Biochemist: What is the target, and where does the binder sit?

Structural biologist: It is a bacterial FCP1 homology domain-containing protein. The site is a mostly helical surface with adjoining loops, where hydrophobic side chains lie among charged ones. All structures and binding effects here are computed, and none has been checked by experiment.

Biochemist: The target sequence is: MLTTILSDFSRVIFNPKDKNYTGTLNGLYKELLEATTPFNFFDYFEFNEDILDLYSSLKDRYLINVFTTGTIQSAPEVRQKIGLIFDNIFSAEEYQLDKKQPEAYLFIAKKLNKGHAEIIYIDDEITNIQAAKKAGLAVILYQDFGQLKSQLAKILEQ

The starting design, a 64-residue minibinder, is: NKENDEKIEAIQAQLDILVEQFSPYAEMEQNGEGDIEEVRAKLEQIYAAFDILWDEKMELRAAQ

Computed backbone of the complex, before any changes:
């Protein structure tokens, strides 16, 4: 019985505005802070509003959480935007976790006080998905909003 | 501290073993294979050992 949604942040709900940018969002944010002061945050970054609306619609029935790699979630603009949606935001960097290792997901389950079988993990990176699956989590490899919405609806009906 | 680093490394080796034991039973649970009560009991035993060692690792990290 699933009770808990755990979502990756970058390249799922949070994207660069420049579609040709291939680096990390944490790296881009750090560069902008050092080189451009002040800068307009939403000239460089955007949220997937459809995914945020989907997650918000599920808050009455599910605990909704983020498992991100870095620390860009600490930016004021991010906290203001998502602070009411997510129950917990975990950073792999802050906990010295490797998202490619199953133990990271067992640790997150412990932090949430949830069994592995209660959690579904959503991420665009196949190696992270494989690690979560080895830890006993349900998984969705994110491709696009329509696919996520359809697959999440099917899994949550069980 | 170097002594704590050596202890952390030893604990990590044990955690890796526990994860390797956990994953096959988690797969059996997901696939509905084997006796579900026995499979779940194994998962609980392995996770309990993991939980103890993980807390010890975190205490050693915090002491540095």
């Amino acid at each position: 019985m699933l009770t808990t949604i755990l979502s990756d942040f970058s390249r799922v709900i949070f994207n660069p505005k420049d579609k040709n940018y291939t680096g990390t969002l944490n790296g881009l944010y750090k560069e902008l802070l050092e080189a451009t002061t002040p800068f307009n945050f939403f000239d460089y970054f955007e949220f997937n509003e459809d995914i945020l609306d989907l997650y918000s619609s599920l808050k009455d029935r599910y605990l909704i959480n983020v498992f991100t790699t870095g620390t860009i979630q600490s930016a004021p603009e991010v906290r203001q935007k998502i602070g009411l949606i997510f129950d917990n935001i975990f950073s792999a960097e802050e906990y010295q976790l490797d998202k490619k290792q199953p133990e990271a997901y067992l640790f997150i389950a412990k932090k949430l006080n949830k069994g592995h079988a209660e959690i579904i993990y959503i991420d665009d990176e196949i190696t992270n998905i494989q690690a979560a699956k080895k830890a006993g989590l349900a998984v969705i490899l994110y491709q696009d909003f329509g696919q996520l919405k359809s697959q999440l609806a099917k899994i949550l009906e069980q | 501290n170097k002594e704590n680093d050596e202890k952390i490394e030893a604990i990590q080796a044990q955690l890796d073993i526990l994860v390797e034991q956990f994953s096959p039973y988690a797969e059996m649970e997901q696939n509905g294979e084997g006796d579900i009560e026995e499979v779940r009991a194994k998962l609980e035993q392995i996770y309990a050992a993991f939980d103890i060692l993980w807390d010890e690792k975190m205490e050693l990290r915090a002491a540095q």

How do they meet?

Structural biologist: The binder's first helix runs past the target's Pro102, Glu103, Leu106, His116 and Lys134. Its second faces Gln96, Glu103, Leu106, Phe107 and Lys110. Residues numbered above 64 always belong to the target, and every substitution is in the binder. Each step is compared with the baseline, the best design so far.

Biochemist: What does Asp51→Val do?

Structural biologist: It is predicted to strengthen binding, and becomes the baseline. Asp51, on the second helix, lay against the target's Lys110 and formed a salt bridge with it. Valine keeps only the packing, and Tyr47 loses its hydrogen bond to the Leu106 backbone. Lysine has a long hydrocarbon stem, which may suit a nonpolar neighbor while the binder's Asp55 still pairs with its charge.

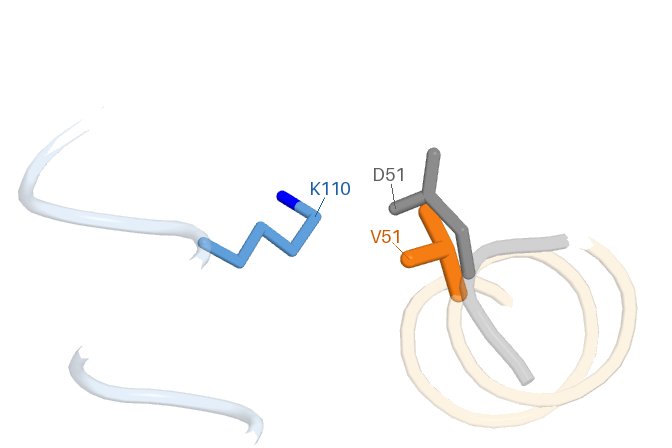
Asp51→Val beside Lys110, with the old side chain gray, the new one orange and the target's residues blue. Here and below, any dashes link polar atoms that lie close in one sampled model; the text goes by what most predictions agree on, which may be fewer bonds.

Biochemist: How about Phe22→His?

Structural biologist: That ranks far worse. Phe22, on the first helix, nestles against the target's Leu106, His116 and Ala135. With histidine, the binder has no reliable modeled placement, so there are no new contacts to read. A smaller, more polar ring probably serves this largely nonpolar patch poorly.

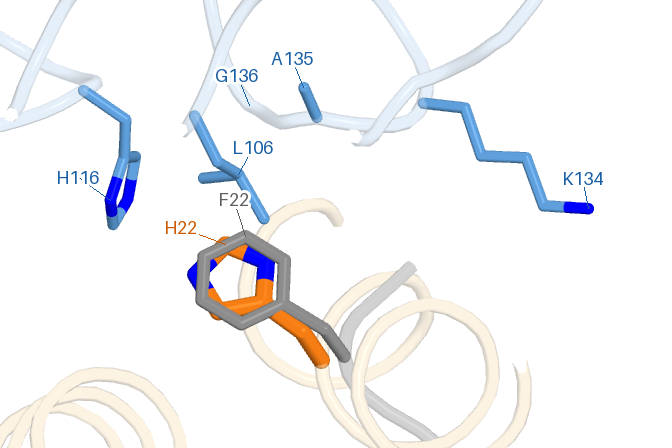
Phe22→His with the target's Leu106, His116 and Ala135.

Biochemist: And Glu29→Asp + Asp55→Ser + Lys57→Leu?

Structural biologist: The combination is predicted to weaken binding sharply, and the complex becomes uncertain. In the baseline, Glu29 hydrogen-bonds to His116, while Asp55 and Lys57 form salt bridges with Lys110 and Glu103. Shortening the first and removing the other charges puts all these links at risk, though their effects cannot be separated.

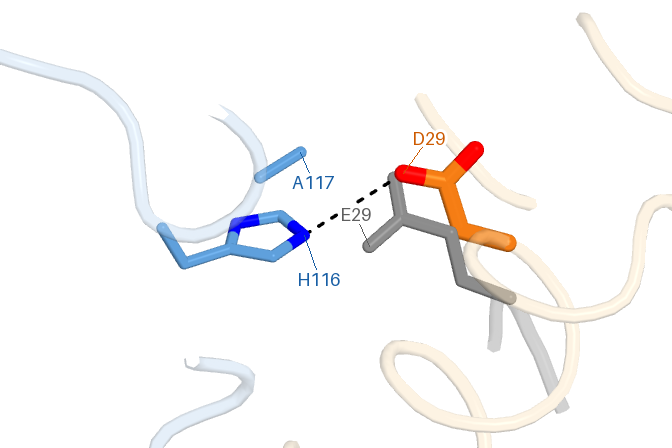
Glu29→Asp near the target's His116 and Ala117.

Biochemist: What happens with Glu29→Thr + Asp55→Tyr + Arg61→Tyr?

Structural biologist: It comes out far behind in the prediction, with no dependable docking. Threonine may be too short to reach His116, and tyrosine cannot replace Asp55's charge opposite Lys110. Arg61, late in the second helix, had touched and hydrogen-bonded to the target's Gln96. Any of these changes could be responsible.

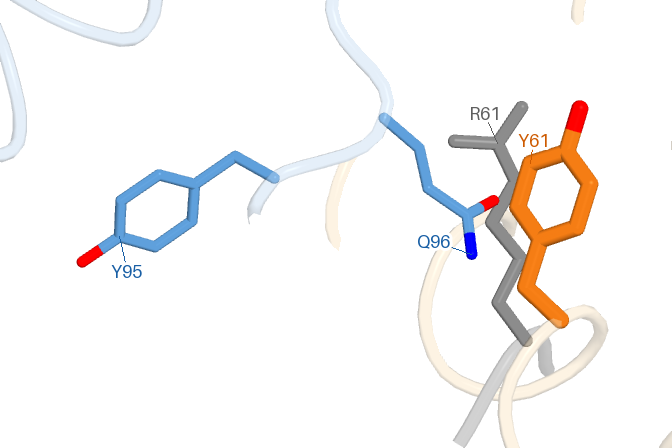
Arg61→Tyr beside the target's Tyr95 and Gln96.

Biochemist: Where does Leu15→Glu + Glu29→Arg + Tyr47→Ala land?

Structural biologist: Far behind in the prediction, and how it would sit is unclear. Leu15 only grazed the target's Glu103, and glutamate there could bring like charges together. Arginine reverses the charge facing His116. Alanine removes the Tyr47 ring, which in this baseline rests on Leu106 and carries a hydroxyl bonded to the Lys110 backbone. Each is a plausible cost.

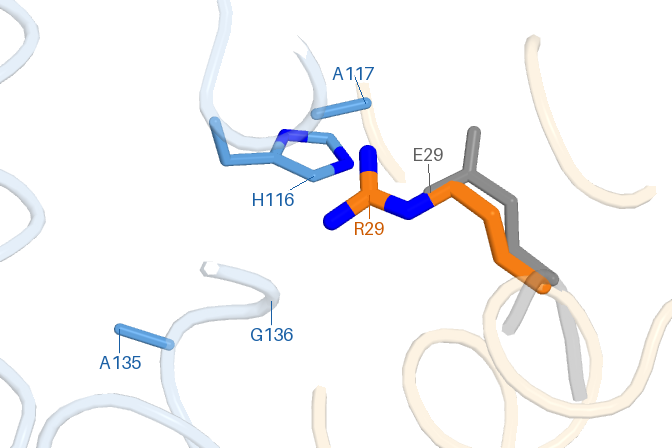
Glu29→Arg laid onto the earlier design's pose, near the target's His116, Ala117, Ala135 and Gly136.

Biochemist: What of Val19→Tyr + Asp55→Trp + Arg61→Thr?

Structural biologist: Together they are predicted to diminish binding greatly, leaving the arrangement unresolved. Val19 fits against the target's Pro102 and Glu103, where tyrosine may be too bulky. The other substitutions remove the charge paired with Lys110 and the long side chain reaching Gln96, so crowding is only one candidate.

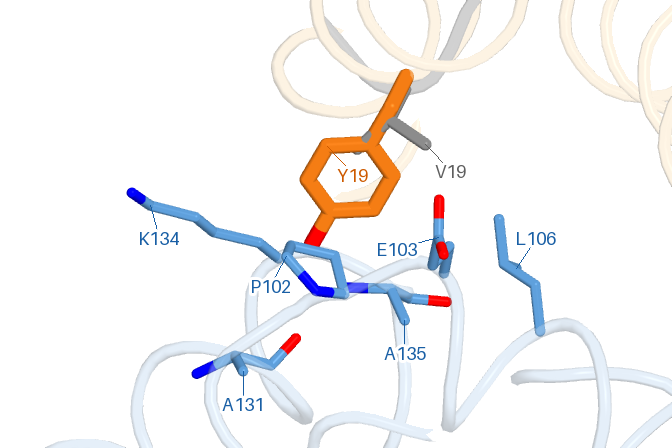
Val19→Tyr laid onto the earlier design's pose, near the target's Pro102, Glu103, Leu106 and Lys134.

Biochemist: What does Phe22→Tyr give?

Structural biologist: A large drop in predicted binding. The ring still meets Leu106 and His116, and gains a hydrogen bond to His116. However, it loses Ala135, and the binder's Gln30 lets go of the Leu137 backbone. Accommodating the hydroxyl may disturb the fit by more than the new bond repays.

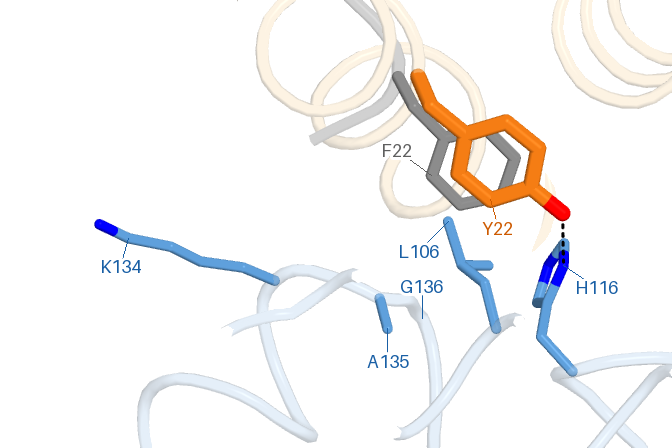
Phe22→Tyr with the target's Leu106, His116, Ala135 and Gly136.

Biochemist: And Phe22→Tyr + Gln30→Met + Val51→Ala?

Structural biologist: This ranks far worse, without a trustworthy model of the complex. The tyrosine was already costly alone. In addition, methionine cannot make Gln30's hydrogen bonds to the backbone of the target's Gly136 and Leu137, and alanine offers Lys110 less surface than valine. What those two contribute is unknown.

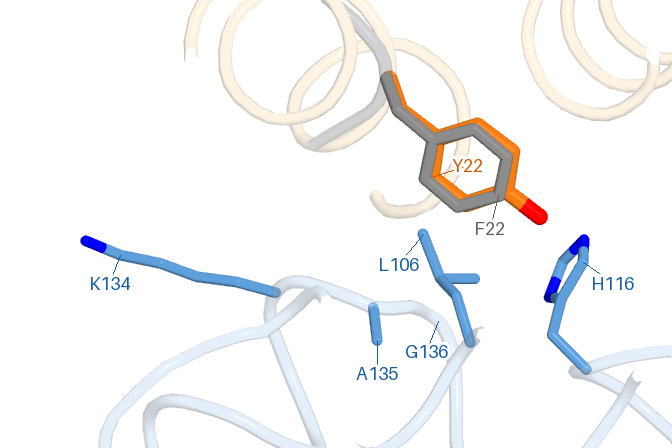
Phe22→Tyr among the target's Leu106, His116, Lys134 and Ala135.

Biochemist: How does Glu29→Tyr fare?

Structural biologist: It is predicted to weaken binding greatly, and the binder's position becomes doubtful. This isolates the residue that hydrogen-bonds to His116. Since aspartate, threonine and arginine also appeared in poorly ranked combinations, glutamate's reach and negative charge may both matter.

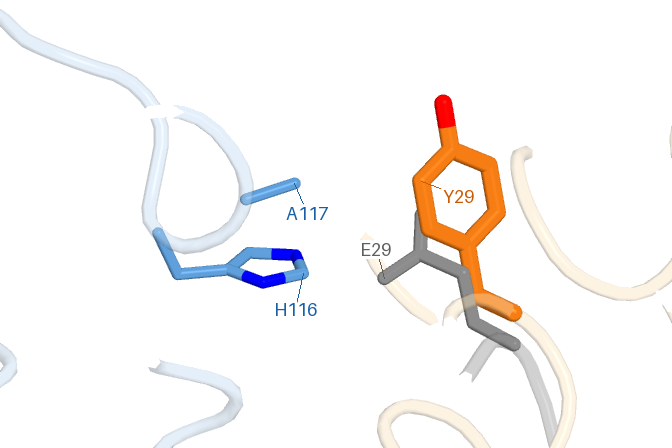
Glu29→Tyr beside the target's His116 and Ala117.

Biochemist: What about Ser23→Asp?

Structural biologist: It falls far behind in the prediction, with no clear placement. Ser23, on the first helix, touches the target's Lys134 and hydrogen-bonds to its backbone. A nearby lysine might seem to invite an acid, but the backbone is a different partner. Aspartate may put a poorly solvated charge near a carbonyl oxygen.

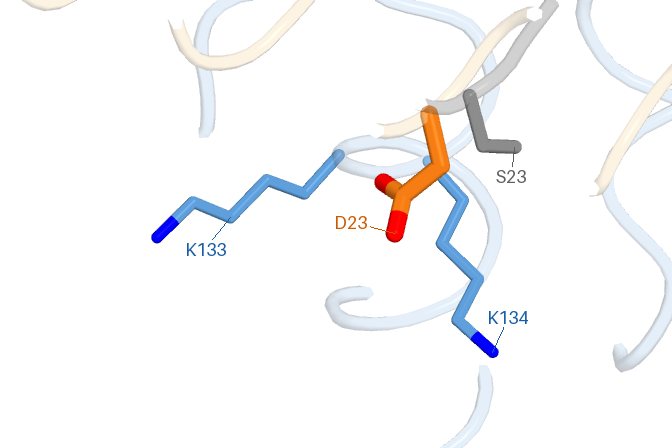
Ser23→Asp beside the target's Lys133 and Lys134.

Biochemist: What comes of Leu15→Ile + Tyr47→Phe + Trp54→Phe?

Structural biologist: The set is predicted to boost binding and becomes the baseline. Ile15 rests against Glu103, which leucine only brushed. Phe47 stays on Leu106 and trades the hydrogen bond to Lys110's backbone for packing against that residue. Phe54 keeps tryptophan's contacts with Leu97, Glu103 and Phe107. Elsewhere, the binder's Phe50 reaches Phe107, while Arg61 loses its hydrogen bond to Gln96. Closer nonpolar fit may explain the gain, but no single substitution can be credited.

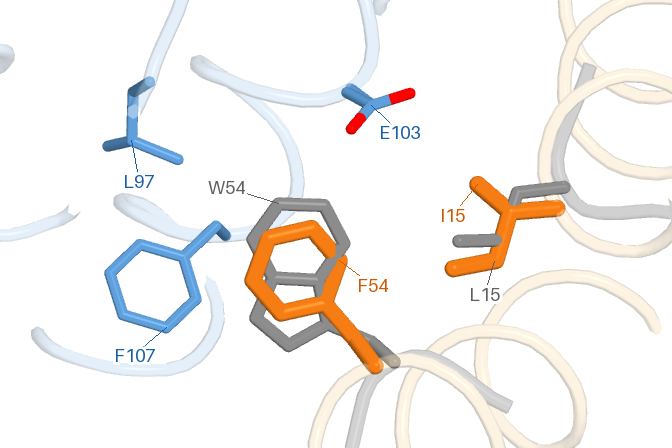
Trp54→Phe and Leu15→Ile with the target's Leu97, Glu103 and Phe107.

Biochemist: And Phe50→Leu?

Structural biologist: It comes out ahead in the prediction and is carried forward. Phe50, on the second helix, lay against Glu103, Leu106 and Phe107, whereas leucine just skims Leu106. Other binder residues make new contacts: Phe47 reaches Ala109, Phe54 gains Leu106 while leaving Leu97, and Glu29 settles against His116. The smaller side chain seems to let its neighbors seat better.

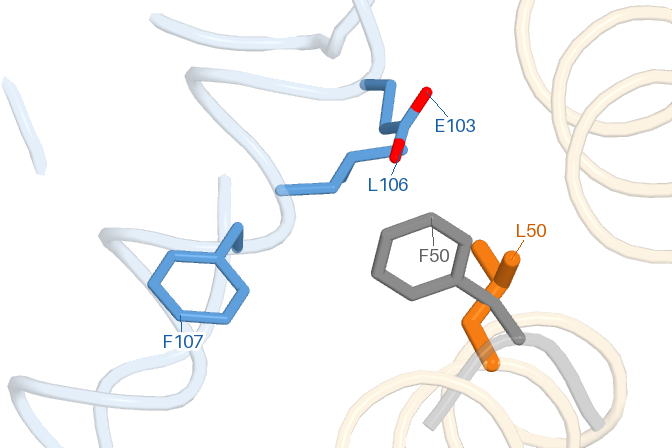
Phe50→Leu near the target's Glu103, Leu106 and Phe107.

Biochemist: How does Ile15→Phe do?

Structural biologist: It ranks far worse, and no credible complex emerges. Isoleucine lay against the target's Glu103, which the binder's Gln12, Val19 and Lys57 also approach. A rigid aromatic ring may not fit in that busy space.

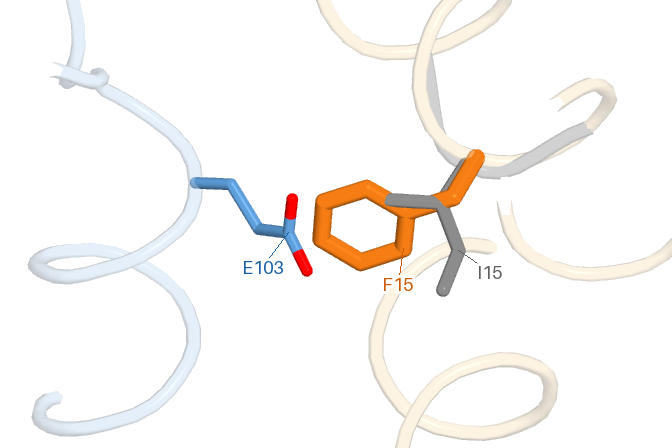
Ile15→Phe laid onto the earlier design's pose, beside the target's Glu103.

Biochemist: What does Phe54→Trp change?

Structural biologist: Predicted binding is about the same, so Phe54 stays. Both rings contact Glu103, Leu106, Phe107 and Lys110. Tryptophan adds a hydrogen bond to Glu103, but Lys57's salt bridge to that residue disappears, as does Glu29's packing against His116. The gain and losses may cancel.

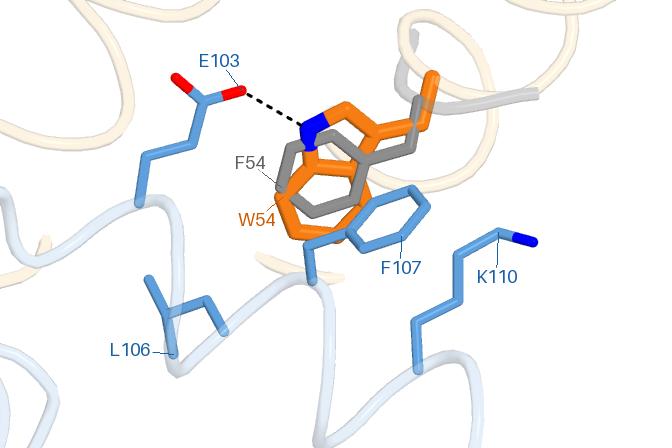
Phe54→Trp with the target's Glu103, Leu106, Phe107 and Lys110.

Biochemist: What about Phe22→Tyr on this baseline?

Structural biologist: It is predicted to diminish binding, though less severely than before. Tyrosine now keeps Leu106, His116 and Ala135 and again hydrogen-bonds to His116, but Glu29 no longer lies snugly against that histidine. In both settings, the added hydroxyl appears to cost a neighboring interaction.

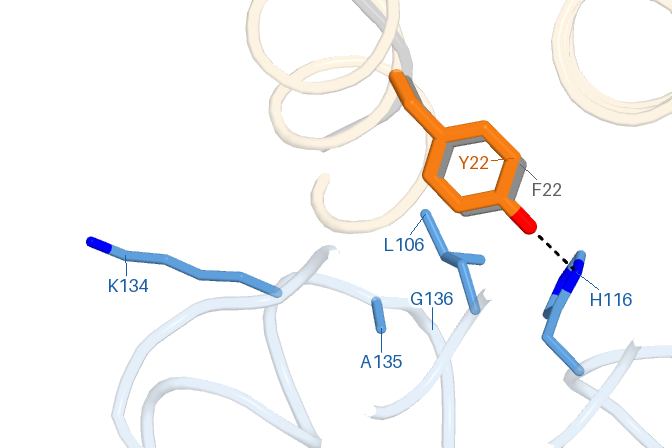
Phe22→Tyr beside the target's Leu106, His116 and Ala135.

Biochemist: And Ser23→Ile?

Structural biologist: The prediction hardly moves, and serine is kept. Isoleucine gives up the hydrogen bond to the Lys134 backbone but still touches that residue, and it reaches Pro102 as the binder's Val19 loses it. Nonpolar contact apparently can stand in for the bond.

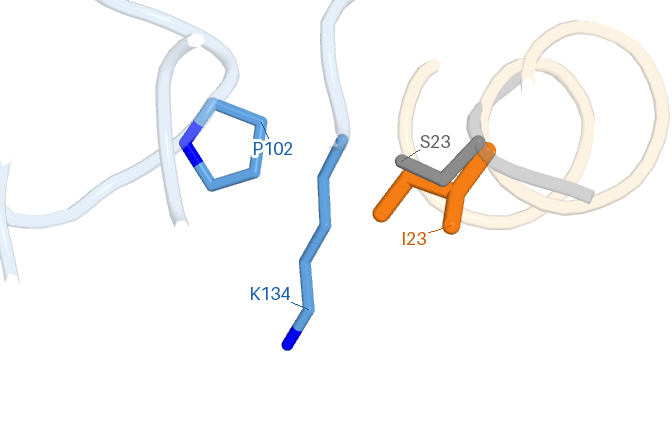
Ser23→Ile with the target's Pro102 and Lys134.

Biochemist: How does Ser23→Val compare?

Structural biologist: It ranks about level, leaving the baseline unchanged. Valine likewise drops the hydrogen bond, meets Lys134 and takes over Pro102 from Val19. That suggests aspartate's problem was its charge or shape, since the bond itself is dispensable.

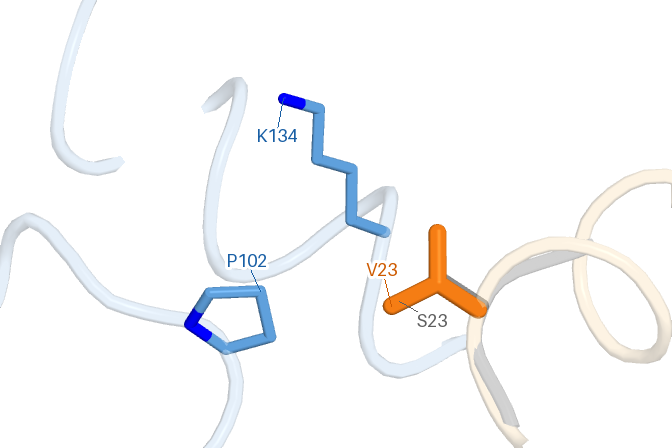
Ser23→Val with the target's Pro102 and Lys134.

Biochemist: What happens with Phe22→Ile?

Structural biologist: Binding is predicted to weaken drastically, and the docking is unreliable. Isoleucine is hydrophobic, but it is shorter and branches near the backbone, so it probably cannot span Leu106, His116 and Ala135 as the flat ring does.

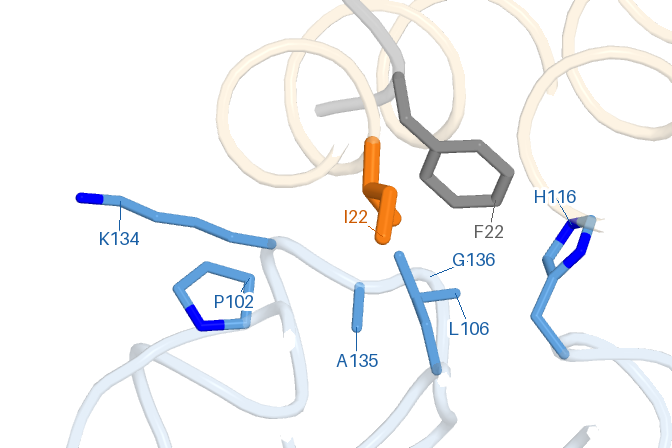
Phe22→Ile laid onto the earlier design's pose, near the target's Leu106, His116 and Ala135.

Biochemist: And Phe22→Leu + Phe47→Tyr + Arg61→Met?

Structural biologist: That comes out far behind in the prediction, with the complex again in doubt. Leucine removes the ring at 22, and tyrosine adds a hydroxyl where Phe47 meets Leu106, Ala109 and Lys110. Methionine cannot form the hydrogen bonds that Arg61 makes in this baseline to Gln96 and the Tyr95 backbone. Earlier steps make position 22 a suspect, but it is not isolated here.

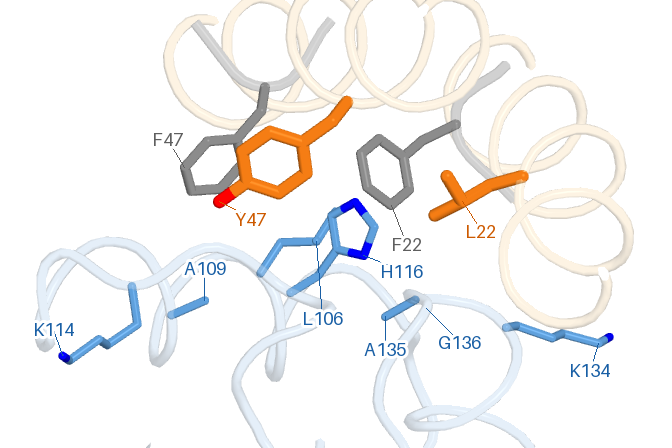
Phe47→Tyr and Phe22→Leu with the target's Leu106, Ala109, His116 and Ala135.

Biochemist: Which design is best overall?

Structural biologist: The one carrying Leu15→Ile + Tyr47→Phe + Phe50→Leu + Asp51→Val + Trp54→Phe. It ranks far better than the start, and its interface is modeled with confidence.

Its sequence is: NKENDEKIEAIQAQIDILVEQFSPYAEMEQNGEGDIEEVRAKLEQIFAALVILFDEKMELRAAQ

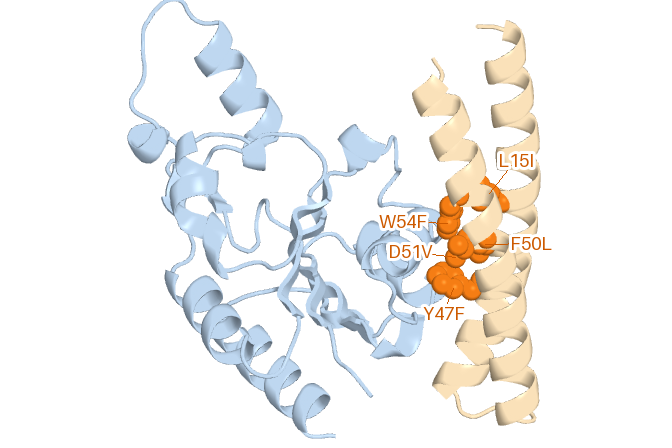
The final complex, with the target pale blue, the binder pale orange and the side chains that differ from the start as orange spheres.

Biochemist: So what does this target want from a binder?

Structural biologist: The predictions favor a closely fitted nonpolar center around the target's Leu106. On the binder, that means phenylalanine at 22, phenylalanine at 47 as part of a favorable combination, and either phenylalanine or tryptophan at 54. Modest aliphatic side chains go around them: isoleucine at 15, valine at 19, leucine at 50 and valine at 51, against Lys110. Position 23 accepts serine, valine or isoleucine.

Around that center, they favor keeping Glu29 opposite His116. The best design also has Gln12 and Lys57 at Glu103, Asp55 at Lys110, Gln30 at the Lys133 and Leu137 backbone, and Arg61 at Tyr95 and Gln96, though none of these was changed alone.

They argue against histidine, tyrosine or isoleucine at 22, phenylalanine at 15, aspartate at 23 and tyrosine at 29. On this surface, an extra hydrogen bond or a larger side chain is worth judging by what it does to its neighbors' contacts.